User: A tryptophan sits at one edge of the site on this target, an enoyl-ACP reductase-like protein from Pseudomonas. How does a 78-residue minibinder meet that surface?

The target sequence: MGRARQPCISCHGFWHELVSQHINVNVIAPGRFPSKMTQHIGNDEQAFAEDTALIPMKRWGREEEMAALAISLASTAGAYMIGNIIPLDGGFSL

The starting binder: PPPYAPDGLAIRVRNARNGTRIEVWFRRDKADRGRRIARLILRELRRRASSSYRVTVREERLPGGWFVITAEAVLLPQ

The predicted pose of the binder on its target:
Amino acid sequence: MGRARQPCISCHGFWHELVSQHINVNVIAPGRFPSKMTQHIGNDEQAFAEDTALIPMKRWGREEEMAALAISLASTAGAYMIGNIIPLDGGFSL
Amino acid sequence: PPPYAPDGLAIRVRNARNGTRIEVWFRRDKADRGRRIARLILRELRRRASSSYRVTVREERLPGGWFVITAEAVLLPQ
Repeated sequence: MGRARQPCISCHGFWHELVSQHINVNVIAPGRFPSKMTQHIGNDEQAFAEDTALIPMKRWGREEEMAALAISLASTAGAYMIGNIIPLDGGFSL
Repeated sequence: PPPYAPDGLAIRVRNARNGTRIEVWFRRDKADRGRRIARLILRELRRRASSSYRVTVREERLPGGWFVITAEAVLLPQ
């Protein structure tokens, strides 16, 4: 006998047409980025190079990159993702 | 409880059948950045949400030196 079908989540709405009955929780863990405490580092070429030396992409992340990933996770792209901690760190954790 | 946030900023995204919640968690020294990220998220939620959704935002100060801005898009009764 076949399994019961997955519950239909076809409610009208942009982001939830394909969401299962589960609550999908994911976390973005951004890497190092400028703050008031690190502002002077960004203005010093040597300090910036030292601070980003361990980041393969050799730069801090940007606010737009973090926001865009969050929106993607809230959209259809995130419908089959659950329980993830996703580094957004320019390769630092590699 | 705050999410894994070793540099004092993280974003948690919770999708459910009736809506989505996006939380920007930050410590005080990341507040300007956290608030700017939350503003970008809120603008995009409002742009994408149909009139069937209510989009809200709130900021809370939490124990342990944390702040969270919560942006939600919740399906209205049809």

Advisor: Every structure and binding outcome here is computed, not measured. The binder's first strand pairs with the target strand running from Asn24 to Ile28, while its helix lies along the target helix bearing Glu63, Met66, Ala67, Ala70 and Ile71. The target's tryptophan, Trp15, touches binder Thr20, Leu45 and Ala73. Each variant is compared with the parent sequence, the best binder so far.

User: Where does the p.Lys30Glu variant stand relative to the parent sequence?

Advisor: Level with it in predicted binding, so the lysine stays. This binder loop residue trades contact with target Ser35 for Met37. Neither partner is charged, which may explain why reversing the charge matters little.

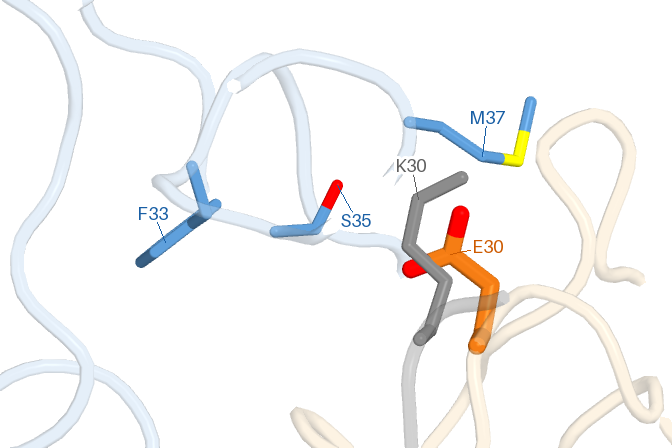
The p.Lys30Glu substitution near target Phe33, Ser35 and Met37, with the old side chain gray, the new one orange and target residues blue. Dashes in these pictures mark polar contacts in a single prediction; the text goes by what most predictions agree on, which may be fewer bonds.

User: Would p.Thr20Val be considered affinity-maturing?

Advisor: No, predicted affinity stays flat, and it is not kept. On the binder's second strand, threonine touches target Trp15, whereas the similarly sized valine touches Ala74. One small contact apparently substitutes for another.

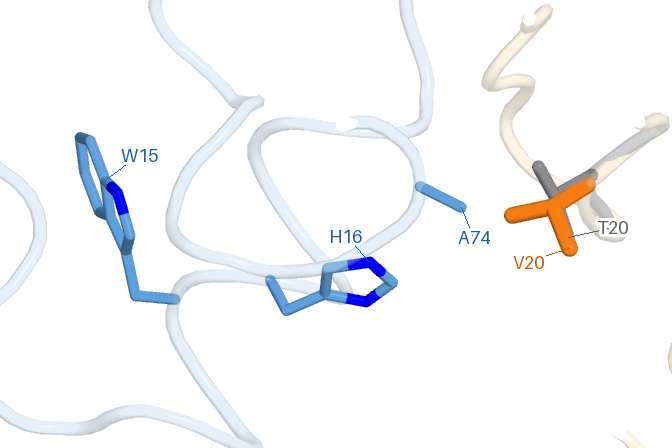
The p.Thr20Val substitution beside target Trp15, His16 and Ala74.

User: What happens to binding with p.Arg48Phe?

Advisor: It is predicted to weaken, so the arginine stays. From the binder's helix, arginine rests against target Phe14 and Ile71, while phenylalanine finds no lasting partner. A long, flexible chain probably reaches this surface more easily than a rigid ring.

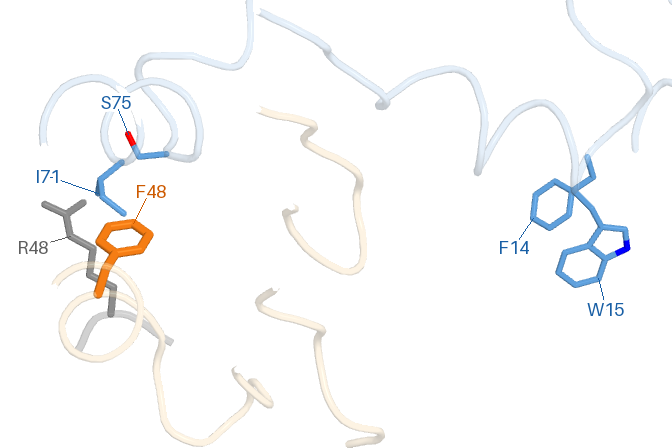
The p.Arg48Phe substitution with target Phe14, Trp15, Ile71 and Ser75.

User: Would p.Ile37Val help or hurt the interaction?

Advisor: It is predicted to help, and this variant becomes the parent sequence. Both side chains sit on the binder's helix against target Glu63 and Met66, and binder Arg33 now reaches Met66 too. Removing a methylene group may let the helices settle together, though the contacts do not establish that.

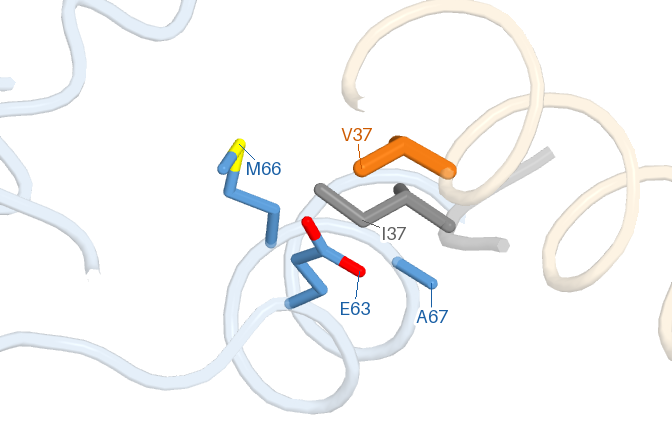
The p.Ile37Val substitution facing target Glu63, Met66 and Ala67.

User: What's the verdict on p.Arg36Gly together with p.Leu45Arg?

Advisor: Unfavourable, with far weaker predicted binding, and the pair is dropped. Binder Arg36 forms a salt bridge with target Glu63, whereas glycine only grazes Pro30 and Gly31. Binder Leu45 lies against target Phe14 and Ile71, but the binder repositions and Arg45 hydrogen-bonds to Val19, His22 and Asn24 instead. Losing the bridge, loosening the helix with glycine or putting a charge on a hydrophobic patch could each contribute.

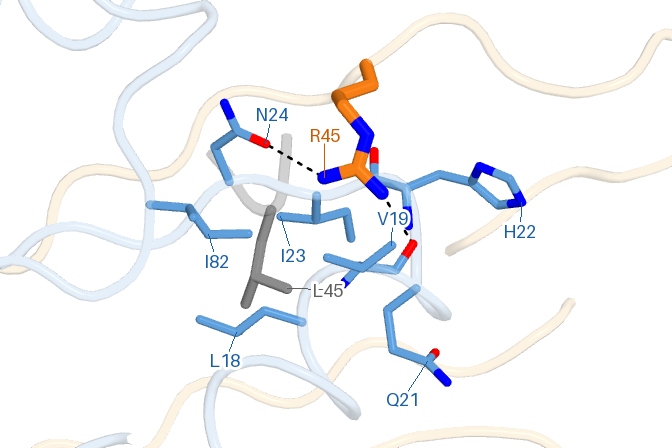
The p.Leu45Arg substitution near target Val19, His22 and Asn24, with the old binder laid onto the new pose.

User: Is p.Leu9Gln deleterious to binding?

Advisor: No, it is predicted to be advantageous and joins the parent sequence. On the binder's first strand, leucine only brushes target Pro30 and Met66, while glutamine settles against Met66. Binder Ile11 also gains target Ala70 and binder Asp32 gains Lys36, although binder Arg33 loses its salt bridge to Glu63. A flexible, polar-tipped chain may suit this spot better than a branched one.

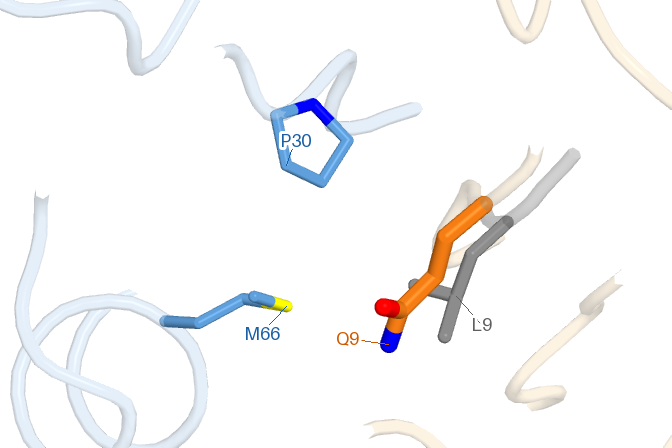
The p.Leu9Gln substitution beside target Pro30 and Met66.

User: How does the p.Ala49Ser variant compare with the parent sequence?

Advisor: The two are level in predicted binding, so alanine remains. Neither residue, in the loop after the binder's helix, holds a consistent target contact here, so the added hydroxyl seems to have little to offer.

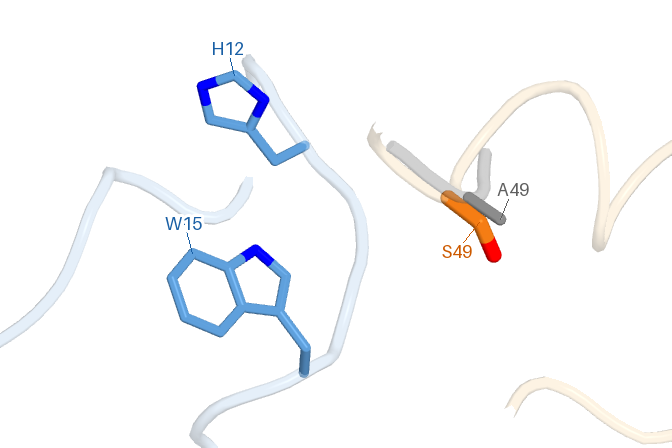
The p.Ala49Ser substitution with target His12 and Trp15.

User: Does p.Val13Gln mature affinity?

Advisor: No, it erodes predicted affinity and is discarded. Valine, on the binder's first strand, fits against target Ala70, Leu73 and Ala74. Glutamine preserves the backbone hydrogen bond to target Asn26 but loses Ala70. This nonpolar patch seems to prefer a compact, branched side chain, which also suits a strand.

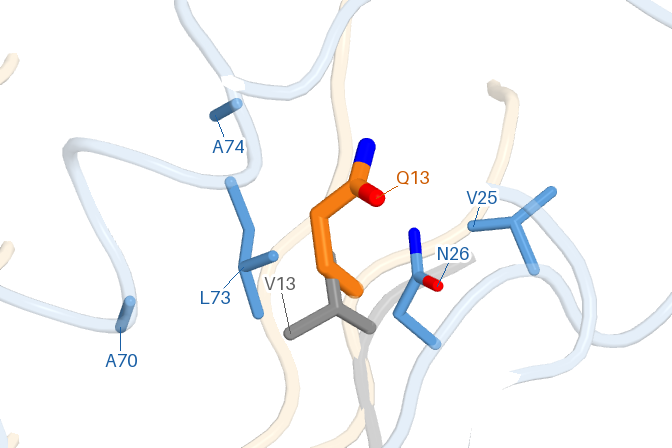
The p.Val13Gln substitution among target Asn26, Ala70, Leu73 and Ala74.

User: What happens if we go with p.Arg12Val?

Advisor: Predicted binding is roughly unchanged, so the parent sequence stands. Binder Arg12 lies across target Val25 and Val27 on the paired strand, and valine retains only Val27. The arginine has no salt bridge to lose, which may make it replaceable.

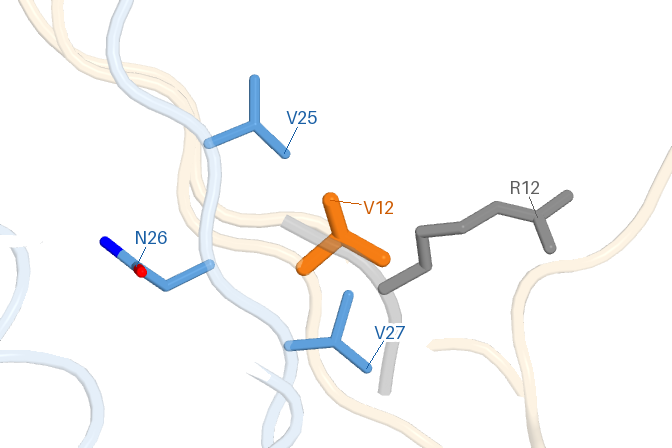
The p.Arg12Val substitution opposite target Val25, Asn26 and Val27.

User: Would p.Asn18Asp combined with p.Arg33Leu help or hurt?

Advisor: Help, by prediction, and both are carried forward. Binder loop position 18 has no stable target contact either way. On the binder's helix, Arg33 touches target Phe33 and Glu63 and hydrogen-bonds to the Phe33 backbone; leucine instead nestles against Phe33 and Met66. Binder Arg36 gains a hydrogen bond to the backbone of target Pro34, and binder Gln9 moves from Met66 to Pro30. Better hydrophobic packing is plausible, but neither substitution is tested alone.

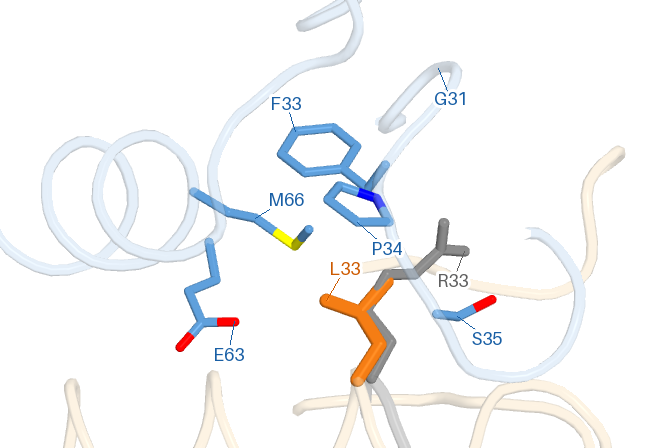
The p.Arg33Leu substitution near target Phe33, Pro34, Glu63 and Met66.

User: What's the verdict on p.Arg12Asn with p.Val13Ala?

Advisor: Unfavourable: predicted binding weakens, and neither is kept. Binder Asn12 gives up target Val25 and Val27 and scarcely reaches Asn26. Binder Ala13 keeps the backbone pairing and target Leu73 but loses Ala70 and Ala74. That echoes the loss of Ala70 with glutamine, although either substitution could be responsible here.

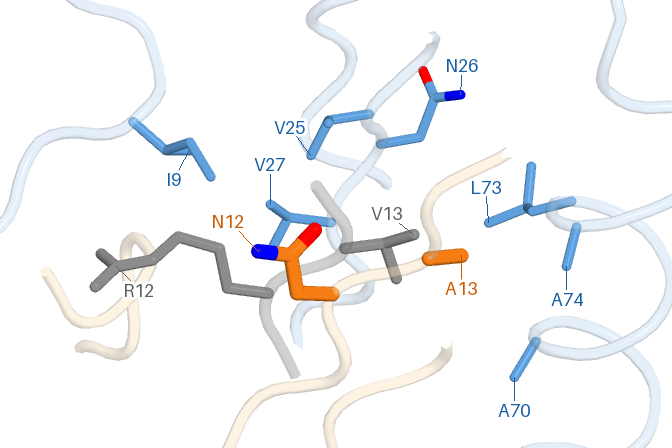
The p.Arg12Asn and p.Val13Ala substitutions with target Val25, Asn26, Val27, Ala70, Leu73 and Ala74.

User: Is p.Gly19Arg deleterious?

Advisor: No, it is predicted to be neutral, and glycine stays. Neither residue engages the target steadily from the binder's second strand. Binder Leu45 and Arg48 both let go of target Phe14, suggesting that this contact is dispensable.

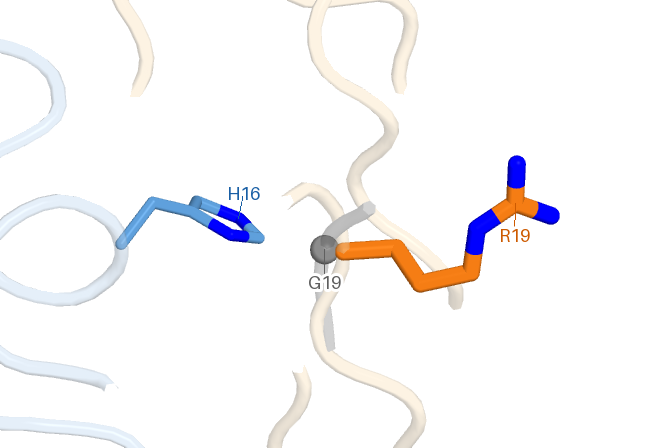
The p.Gly19Arg substitution with target His16.

User: Where does a variant with p.Gln9Leu and p.Leu33Ala stand?

Advisor: Behind the parent sequence in predicted binding, so it is set aside. Binder position 9 switches from target Pro30 to Met66. Binder Ala33 loses target Phe33 and Met66, only skimming Pro34 and Glu63, and Arg36 loses its hydrogen bond to target Pro34. Alanine is probably too short, but the variant also undoes an earlier favourable substitution, so both may matter.

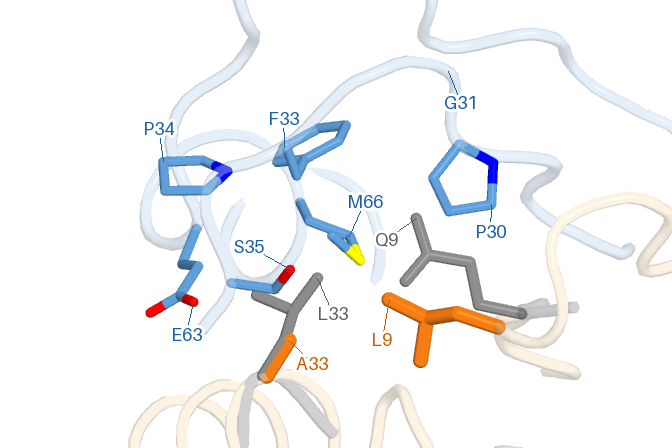
The p.Gln9Leu and p.Leu33Ala substitutions near target Pro30, Phe33, Pro34, Glu63 and Met66.

User: Would p.Lys30Ile count as affinity-maturing?

Advisor: No, predicted affinity falls sharply, and lysine is retained. Binder Lys30 has no regular partner in this parent sequence. Isoleucine contacts target Met37, but the binder shifts, separating its Pro3, Gln9 and Ile11 from target Val27, Pro30 and Ala70, respectively. Glutamate reached Met37 harmlessly in the starting design, so the trouble may be a branched, hydrophobic residue in this loop.

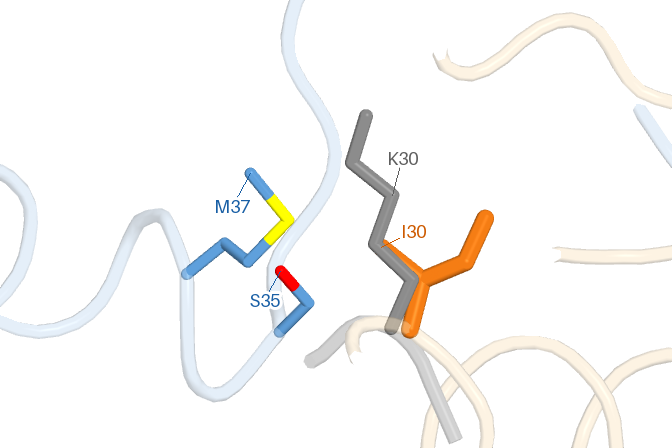
The p.Lys30Ile substitution near target Ser35 and Met37, with the old binder laid onto the new pose.

User: What does p.Arg14Ile do to binding?

Advisor: Very little, according to the prediction, and it is not adopted. On the binder's first strand, arginine covers target Ile23 and Val25, while isoleucine keeps only Val25. As at position 12, a branched hydrophobic residue seems an adequate stand-in for arginine's nonpolar stem.

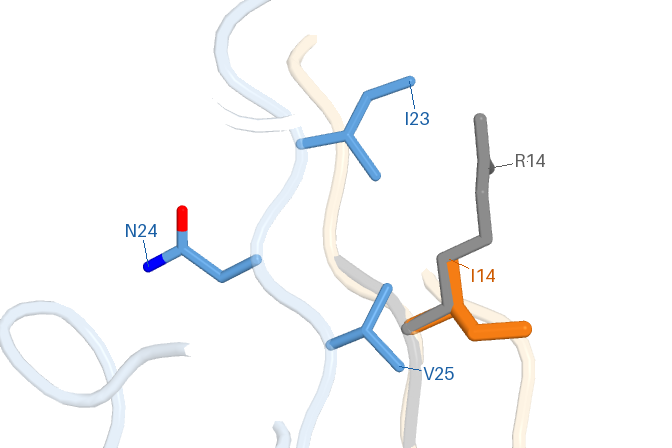
The p.Arg14Ile substitution opposite target Ile23, Asn24 and Val25, with the old binder laid onto the new pose.

User: Would p.Asp29Ile help or hurt?

Advisor: Neither, in the prediction, so aspartate stays. Both residues touch target Met37 from this binder loop, and making that contact more hydrophobic brings no evident benefit.

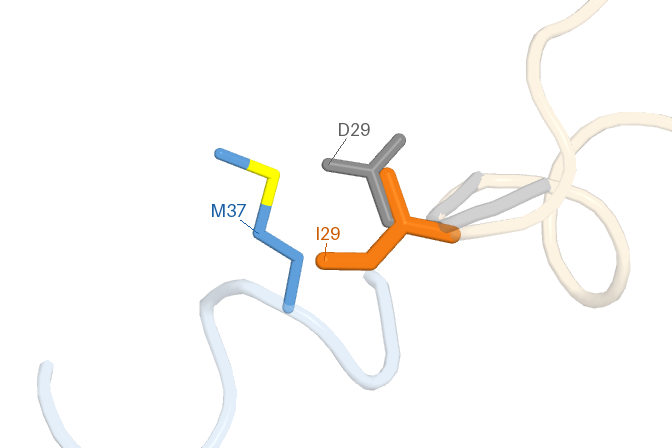
The p.Asp29Ile substitution beside target Met37.

User: Which design comes out best overall?

Advisor: The one carrying p.Ile37Val, p.Leu9Gln, p.Asn18Asp and p.Arg33Leu. It is predicted to bind far better than the starting design, with a confidently modelled interface.

Its sequence: PPPYAPDGQAIRVRNARDGTRIEVWFRRDKADLGRRVARLILRELRRRASSSYRVTVREERLPGGWFVITAEAVLLPQ

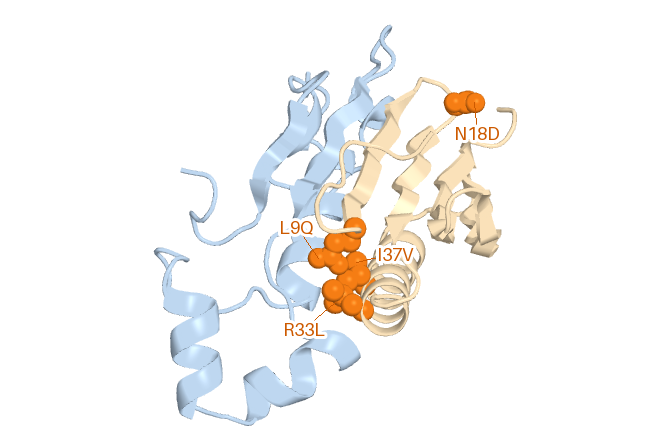
The whole final complex, with the target pale blue, the binder pale orange and side chains that differ from the start as orange spheres.

User: What does this target want from a binder?

Advisor: The predictions favour a paired strand beside a closely fitted helix. The backbones of binder Ile11, Val13 and Asn15 pair with target Ile28, Asn26 and Asn24. Valine suits position 13, against target Ala70, Leu73 and Ala74, and glutamine is preferred to leucine at position 9.

Along the binder's helix, they favour valine at 37 against target Glu63 and Met66 and, less certainly, leucine at 33 against Phe33 and Met66. The best design also keeps Arg36 for the salt bridge to target Glu63, Leu40 and Ile41 over Ala67, and Leu45 and the long, flexible Arg48 on Ile71.

Binder positions 12, 14, 19, 20, 29 and 49 each tolerate the single substitution tried. The predictions argue against glutamine at 13, phenylalanine at 48, the pairing of Asn12 with Ala13 and that of Leu9 with Ala33. They argue most strongly against isoleucine at 30 and against Gly36 with Arg45, both of which displace the binder.